Interviewer: The target is Khg/kdpg aldolase from Mycoplasmatota, in a stretch that may be one domain of it: MIELLKKHKLVAVIRENTYEQAKYNIQLLINSGVKIIEITLTTPKAIELIKEFSNNKKDVIIGAGTVLNTTQAQDCKNNGANFLVSPYFSNEISQYATKNKISYLPGVFTPTEAYNAFELGNKVLKVFPSGILTSKFISDLKKPFPQIEFMPSGGVDLTNIEQWFLSGCLAVSVGSNLLNGNSEEERLVSIKKYLEIVKKW
The binder is an 84-residue minibinder, and the first reference is: SSSSKVTEADREELVRAVRRYERIDALLAQAKAAAGANGDDDDDFFFGSGSGASSEEIRSLRRQLRRAAAEIMRVRQRIQRKAQ

The predicted pose of the binder on its target:
Amino acid sequence: MIELLKKHKLVAVIRENTYEQAKYNIQLLINSGVKIIEITLTTPKAIELIKEFSNNKKDVIIGAGTVLNTTQAQDCKNNGANFLVSPYFSNEISQYATKNKISYLPGVFTPTEAYNAFELGNKVLKVFPSGILTSKFISDLKKPFPQIEFMPSGGVDLTNIEQWFLSGCLAVSVGSNLLNGNSEEERLVSIKKYLEIVKKW
Amino acid sequence: SSSSKVTEADREELVRAVRRYERIDALLAQAKAAAGANGDDDDDFFFGSGSGASSEEIRSLRRQLRRAAAEIMRVRQRIQRKAQ
Repeated sequence: MIELLKKHKLVAVIRENTYEQAKYNIQLLINSGVKIIEITLTTPKAIELIKEFSNNKKDVIIGAGTVLNTTQAQDCKNNGANFLVSPYFSNEISQYATKNKISYLPGVFTPTEAYNAFELGNKVLKVFPSGILTSKFISDLKKPFPQIEFMPSGGVDLTNIEQWFLSGCLAVSVGSNLLNGNSEEERLVSIKKYLEIVKKW
Repeated sequence: SSSSKVTEADREELVRAVRRYERIDALLAQAKAAAGANGDDDDDFFFGSGSGASSEEIRSLRRQLRRAAAEIMRVRQRIQRKAQ
């Protein structure tokens, strides 16, 4: 998972209120060249979407977000999820992921949370909610913990994305900001802007 | 094991907090786009009596975002204490 994040640098997060909107947006992202997509379990029929897009999309990496327990983790893995993401650190999910050889990206906010997750073998940590932090959070934490990779999530947009990369983050996680716009054309322009920026890093 | 004191109600509370945060973040992104590509302050300067509205909306949404983030952290801290 680290190598894929190094290469592509962008994870698109899908959290939608309907299956139809989620499927449409996932397809739009894939057609635009997004390679890593996190489908949140709060999205209706998320397991079906994970299965559909992981089975039939040759060079797109599909993961599951908002994974809160091991039952959900197992369902996601069994239906083709390549990685698991939580908005918090769960030791139970971390142990499940290690045992079953699936990548787990836990959400952290404090140095203690980050160290505890890293100590259990989780080398890529989601910084969430990052919208109330500055990018200095990552640069400061990488000084004592240079082996920990960070992925800021929740509040990443075009105004701050380069500052996050300057701080030494591995990749960024972007939700609805990636799909900004009132038309398909505006959303395609938005996605392309993010893709052009991440290619520079 | 799965016998942790963390309940489904705790997980549902975290989900609600996360969804609220993301809704406010999306509204903030829309408000920033409406105020101009990079500058709500520039819009304030150019729009006399009306220029404060978009800046006030962005400031209000940032306050709401901070409150929503604090709720996520409060719920997460409770979950972490229960899991010990």
Are the outcomes we discuss measured?

Designer: No. The structures are modelled, and every verdict comes from scoring those models, not from a binding experiment.

Interviewer: The first round joins two mutations, E22D/A69P. Glu22 is on the binder's helix 1 and Ala69 on its helix 2. Would the pair tighten or loosen the grip on the target?

Designer: Loosen it, by a large predicted margin, so the reference stays. In the reference, Glu22 forms a salt bridge with the target's Arg15, and Ala69 sits against the target's Pro129 and Ile132. The model finds no trustworthy placement for the variant, so there are no new contacts to compare. Proline tends to disrupt a helix, which may matter here, but Asp22 changes at the same time and the blame can't be divided.

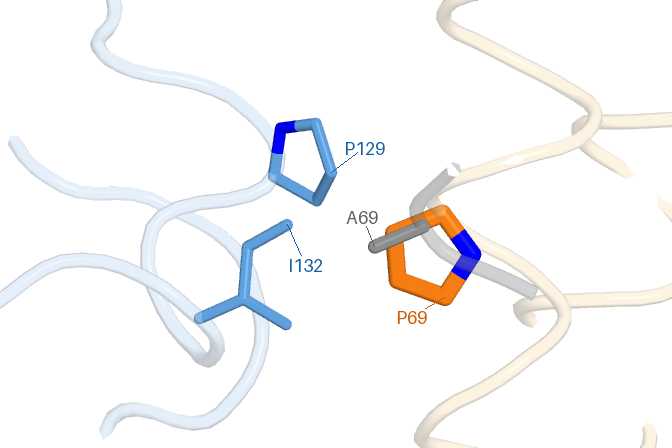
Close-up of A69P, with the old side chain in gray, the new one in orange and the target's Pro129 and Ile132 in blue. These views use one predicted model apiece and draw its polar contacts as dashes; the text goes by what most predictions agree on, which may be fewer bonds.

Interviewer: Next is R76I, on helix 2 of the binder. Does the variant lose affinity for the target?

Designer: Yes, the predicted loss is large, and the reference is unchanged. Arg76 does several jobs: it forms a salt bridge with the target's Glu113, hydrogen-bonds to the backbone of Pro87 and Phe128, and lies against Tyr88. Isoleucine has neither the charge nor the hydrogen-bonding groups, which probably explains the drop. The variant's own pose is too uncertain to read.

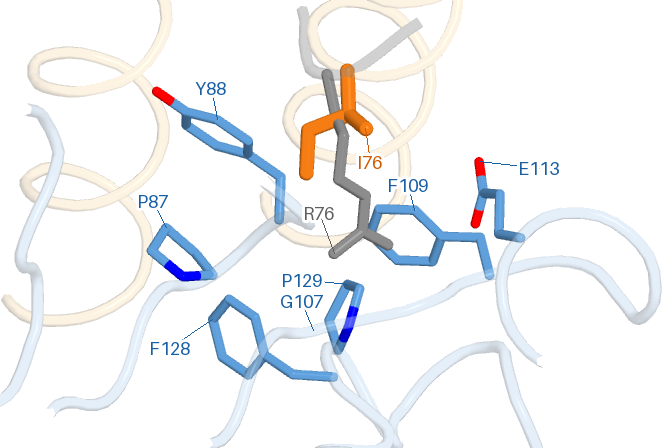
Close-up of R76I beside the target's Tyr88, Glu113 and Phe128.

Interviewer: Now L14F/Y21L, both on helix 1. Rank the variant against the reference: which binds the target more strongly?

Designer: The reference, by a plain predicted margin, and it is kept. Phe14 still covers the target's Pro87 and Tyr88 and also reaches Leu68. Tyr21 starts out touching Phe128, Pro129 and Gly154, with hydrogen bonds to the backbone of Gly131 and Gly154; Leu21 keeps just the Phe128 contact. Leucine's side chain can't hydrogen-bond, so that swap may be the costly one, though the round doesn't test the two apart.

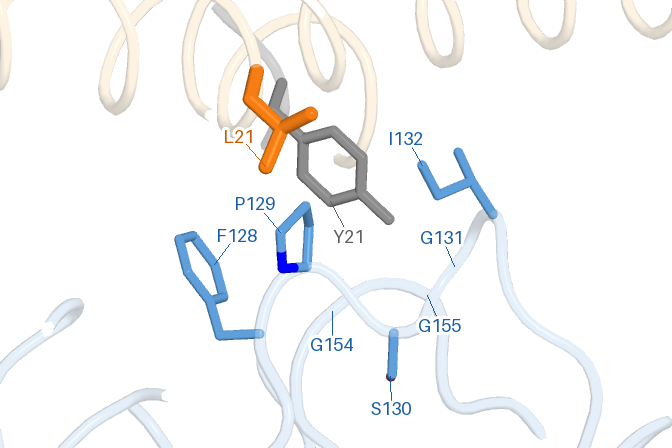
Close-up of Y21L beside the target's Phe128, Pro129, Gly131 and Gly154.

Interviewer: The next round has a single mutation, M73L, on helix 2. Would it tighten or loosen the grip?

Designer: Tighten it, the model predicts, and plainly so. The variant becomes the new reference. Met73 rests on the target's Phe109, and Leu73 does the same, one nonpolar side chain replacing another. Elsewhere, the binder's Lys32 gains a hydrogen bond to the target's Thr159. Those contacts don't clearly account for the gain.

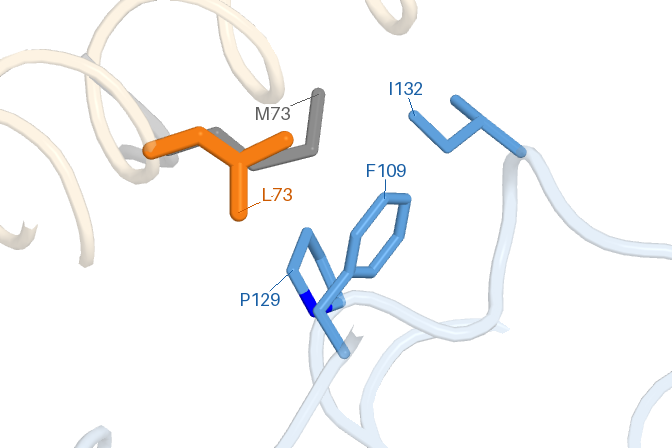
Close-up of M73L beside the target's Phe109, Pro129 and Ile132.

Interviewer: R76I comes up again, this time on the reference that carries Leu73. Does the variant lose affinity for the target?

Designer: Yes, affinity is again predicted to fall by a large margin, and the reference stays. Arg76 has the same partners as before: Glu113, Tyr88, and the backbone of Pro87 and Phe128. Leu73 doesn't make up for losing them. The likely reason is also the same, an uncharged side chain where the target offers a negative one, although the variant again has no dependable pose.

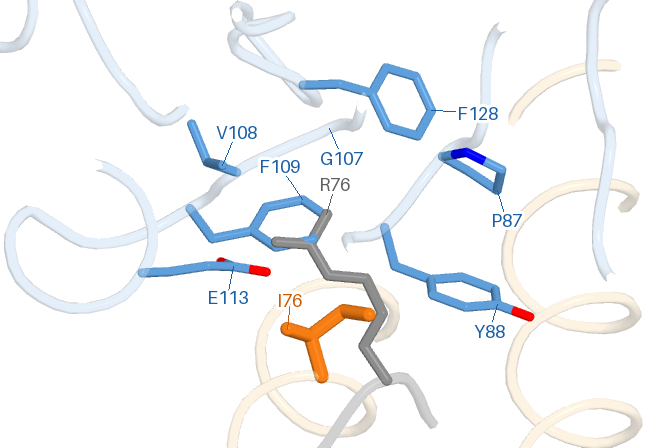
Close-up of R76I in the Leu73 background, beside the target's Tyr88, Glu113 and Phe128.

Interviewer: Then L14Y/E22K, both on helix 1. Rank the variant against the reference: which binds more strongly?

Designer: The reference, by a large predicted margin, so nothing is carried forward. Leu14 touches the target's Tyr88, and Glu22 pairs with Arg15. Lys22 would put a positive charge near that positive arginine, a probable source of trouble. Tyr14 arrives in the same round, however, and the model places neither new side chain with confidence.

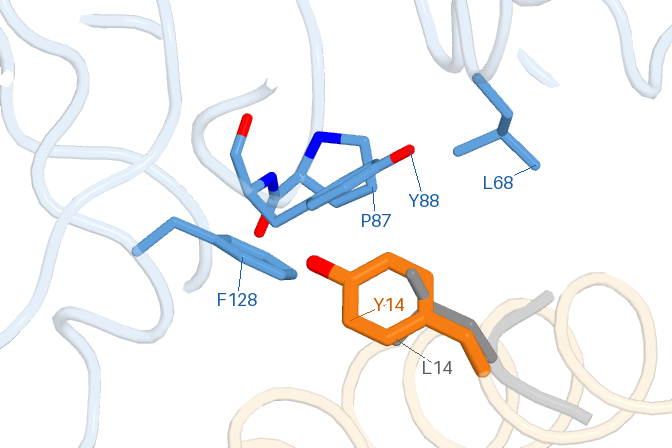
L14Y laid onto the earlier design's pose, near the target's Leu68, Pro87, Tyr88 and Phe128.

Interviewer: A53P/R76I pairs two helix 2 positions. Would it tighten or loosen the grip?

Designer: Loosen it, with a large predicted loss, and the reference holds. Ala53 has no steady contact with the target, while Arg76 has the salt bridge and hydrogen bonds already described. R76I gives a loss of this size alone, so it could be enough to explain the result. Whether Pro53 adds harm can't be told, since the variant has no reliable pose.

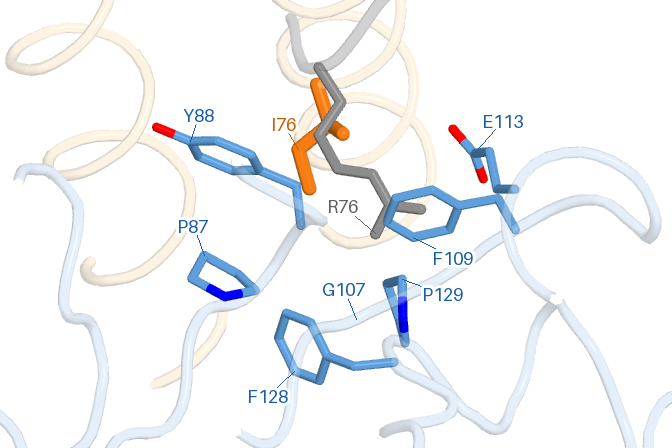
Close-up of R76I from the paired variant, beside the target's Tyr88, Glu113 and Phe128.

Interviewer: E22K now comes by itself. Does the variant lose affinity for the target?

Designer: Yes, and the predicted loss is large, so the reference keeps Glu22. This time the contacts can be read. Glu22's salt bridge with the target's Arg15 is gone, and Lys22 lies against Phe128 instead. The binder's Val15 also loses its contact with Thr42, and its Arg19 loses a hydrogen bond to Asn17. The simplest inference is charge: lysine can't pair with an arginine.

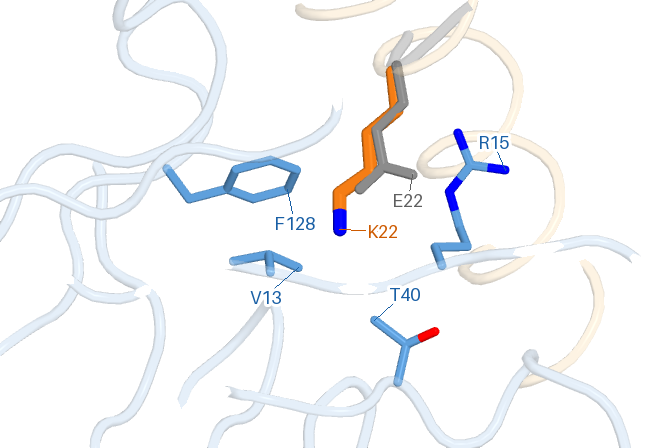
Close-up of E22K beside the target's Arg15 and Phe128.

Interviewer: L14V/A26L changes two more positions on helix 1. Rank the variant against the reference: which binds more strongly?

Designer: Neither; the model sees them as equivalent, and the reference stays. Val14 still touches the target's Tyr88, as Leu14 does. Ala26 has only marginal contact with Ser176 and Asn177, whereas Leu26 rests on Ser176. The binder's Leu73 and Arg76 also pick up contacts, with Pro129 and Val108. More contact brings no predicted gain here, perhaps because a nonpolar leucine gets little from a polar serine.

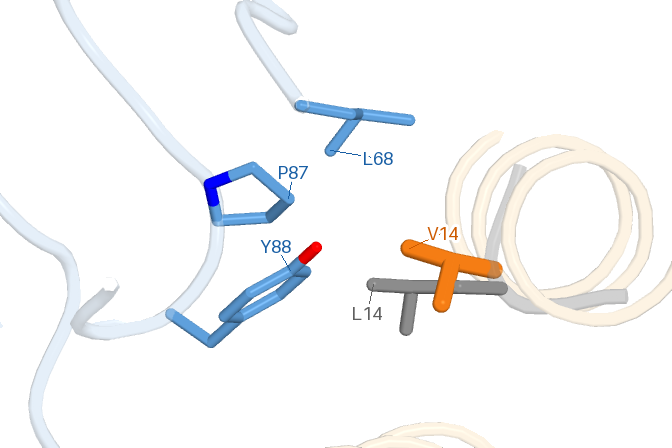
Close-up of L14V beside the target's Leu68, Pro87 and Tyr88.

Interviewer: L65Y is on helix 2. Would it tighten or loosen the grip?

Designer: Neither, going by the prediction, so the reference is unchanged. Leu65 covers the target's Gly131 and Ile132, and Tyr65 covers the same two. Around it, Arg11 gains contact with Asn69 and Leu73 with Pro129. Val15 loses Thr42, Tyr21 loses its hydrogen bond to the backbone of Gly154, and Lys32 loses the one to Thr159. Those gains and losses may roughly cancel.

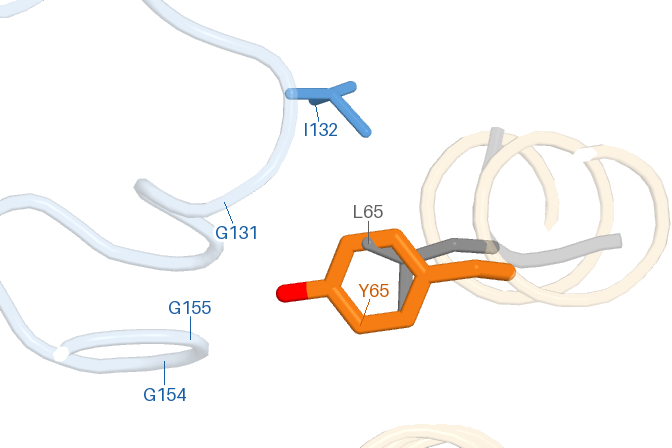
Close-up of L65Y beside the target's Gly131 and Ile132.

Interviewer: Position 76 returns with a different residue, R76Y. Does the variant lose affinity for the target?

Designer: Yes, with another large predicted loss, and Arg76 stays. Tyrosine is big, aromatic and able to hydrogen-bond, but it has no positive charge to pair with the target's Glu113. That missing charge is common to tyrosine and isoleucine here, so it is the likeliest reason. With no confident pose for Tyr76, it remains an inference.

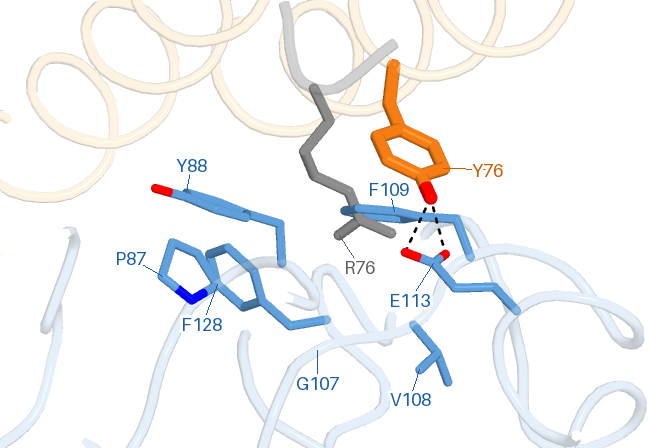
Close-up of R76Y beside the target's Tyr88, Glu113 and Phe128.

Interviewer: L14K/L73W touches both helices. Rank the variant against the reference: which binds more strongly?

Designer: The reference, by a large predicted margin, and it is retained. Leu14 meets the target's Tyr88 and Leu73 meets Phe109, both nonpolar contacts. Lys14 would bring charge to the first, and Trp73 much more bulk to the second. Either could hurt, but the round can't say which does, and the variant's pose is unreliable.

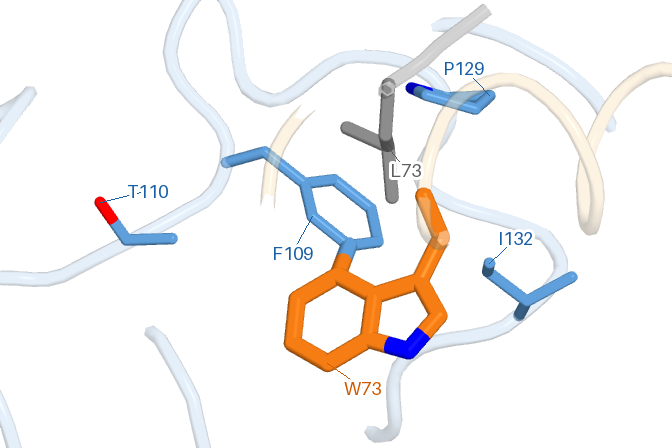
Close-up of L73W beside the target's Phe109, Pro129 and Ile132.

Interviewer: V18I/E56V has one mutation on each helix. Would it tighten or loosen the grip?

Designer: Tighten it, by a plain predicted margin, and both mutations enter the new reference. Val18 touches the target's Phe128; the slightly larger Ile18 touches Phe128 and Pro87, which may help. Position 56 has no steady target contact before or after. Leu73 also gains Pro129, and Gln80 gains a hydrogen bond to the backbone of Phe89. Since the mutations come together, Ile18 can't be given the credit outright.

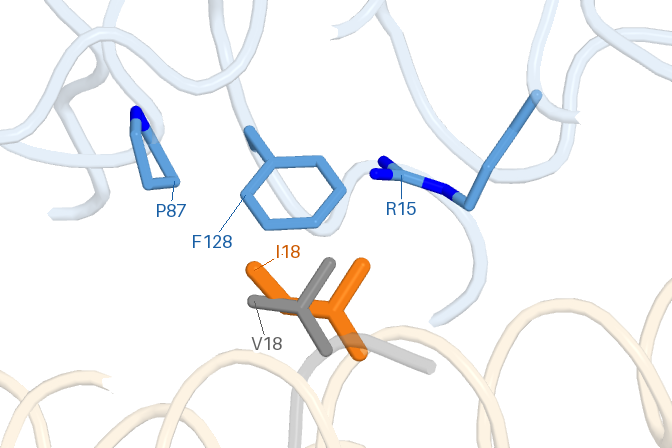
Close-up of V18I beside the target's Arg15, Pro87 and Phe128.

Interviewer: On that updated reference, L73K. Does the variant lose affinity for the target?

Designer: Yes, the predicted loss is large, and Leu73 stays. Leu73 rests on the target's Phe109 and Pro129; Lys73 keeps Phe109 alone. Arg11 gains a hydrogen bond to the backbone of Leu68, but Val15 loses Thr42, Asp25 loses a hydrogen bond to Asn177, and Lys32 loses one to Thr159. A charged side chain probably suits this nonpolar patch badly.

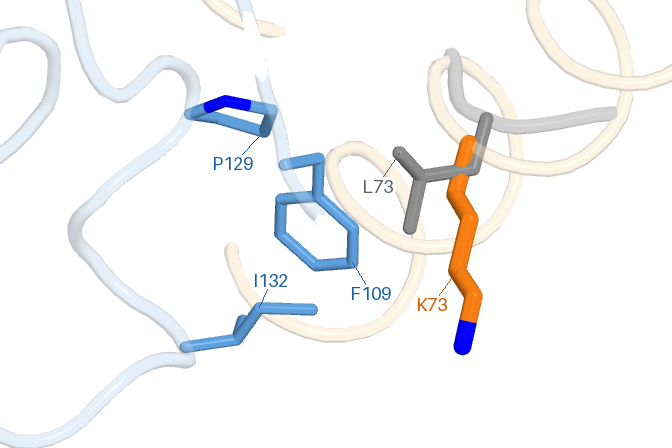
Close-up of L73K beside the target's Phe109, Pro129 and Ile132.

Interviewer: Q77R is on helix 2. Rank the variant against the reference: which binds more strongly?

Designer: Neither; they are predicted to be equivalent, and the reference stays. Neither Gln77 nor Arg77 has a steady contact with the target, which fits the flat result. Gln80 does lose its hydrogen bond to the backbone of Phe89, at no visible cost.

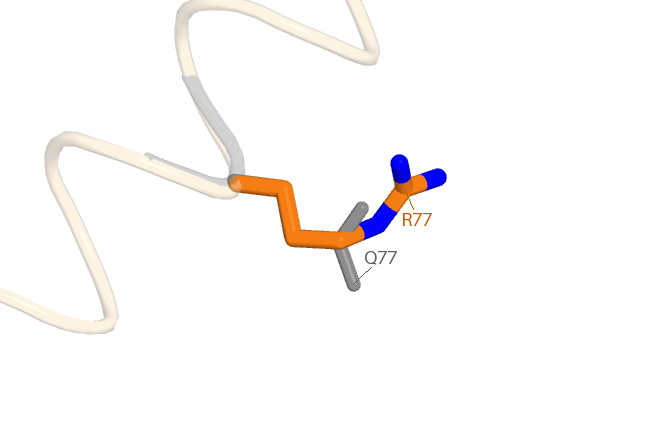
Close-up of Q77R, with no target residue near enough to be drawn.

Interviewer: And R23E/D43E, one mutation on helix 1 and one in a loop? Would it tighten or loosen the grip?

Designer: Neither, by the model's estimate, so the reference stands. Both positions lack steady target contact before and after. R23E reverses a charge, yet it seems too far from the target to matter.

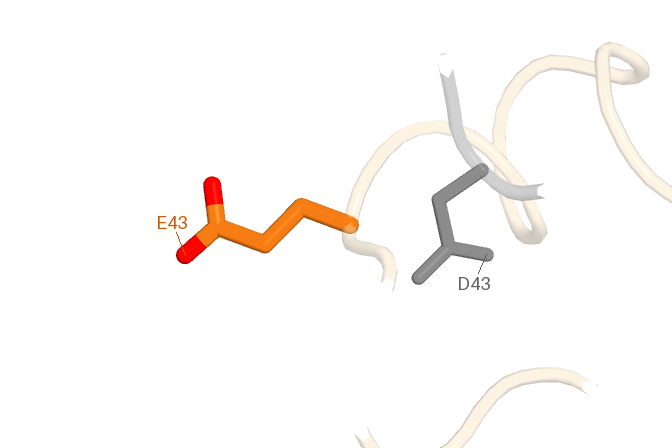
Close-up of D43E with the old binder laid onto the new pose, and no target residue near enough to be drawn.

Interviewer: So which design finishes best?

Designer: The reference from the V18I/E56V round, which also carries M73L. It is predicted to bind far more strongly than the starting design, with a confident interface. Its sequence is: SSSSKVTEADREELVRAIRRYERIDALLAQAKAAAGANGDDDDDFFFGSGSGASSVEIRSLRRQLRRAAAEILRVRQRIQRKAQ

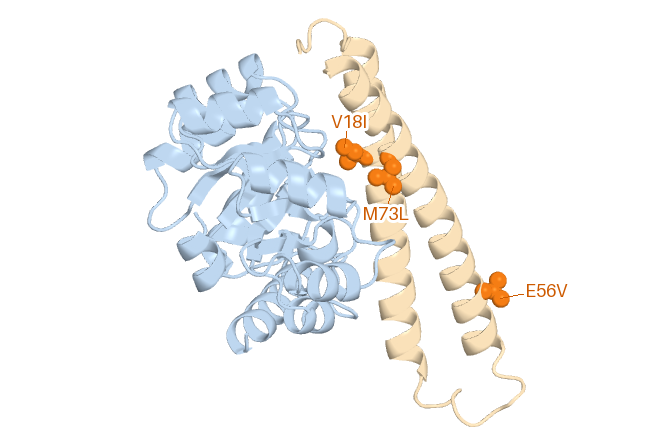
The whole final complex, with the target pale blue, the binder pale orange and the side chains changed from the start shown as orange spheres.

Interviewer: What does this target want from a binder?

Designer: The predictions favor a positively charged arginine at position 76, facing the target's Glu113 and the backbone of Pro87 and Phe128. Isoleucine and tyrosine both fail there on their own. They also favor a negative charge at position 22 to pair with the target's Arg15. Lysine is costly there, while aspartate remains unresolved because it was only tried alongside A69P.

Position 73 wants a nonpolar side chain against Phe109 and Pro129: leucine is favored over methionine, and lysine is to be avoided. Tryptophan is doubtful, having been tried only with L14K. Position 18 seems to suit isoleucine, against Pro87 and Phe128, though E56V shares that result. Position 65 accepts leucine or tyrosine over Gly131 and Ile132.

Position 14 touches Tyr88 and appears to tolerate leucine or valine, but every mutation there came with another. Tyr21 is worth keeping for its hydrogen bonds to the backbone of Gly131 and Gly154, with the same caution, and a proline at position 69 is a risk. Positions 23, 43 and 77, away from the target, look free to vary within the changes tried, with little predicted effect on binding.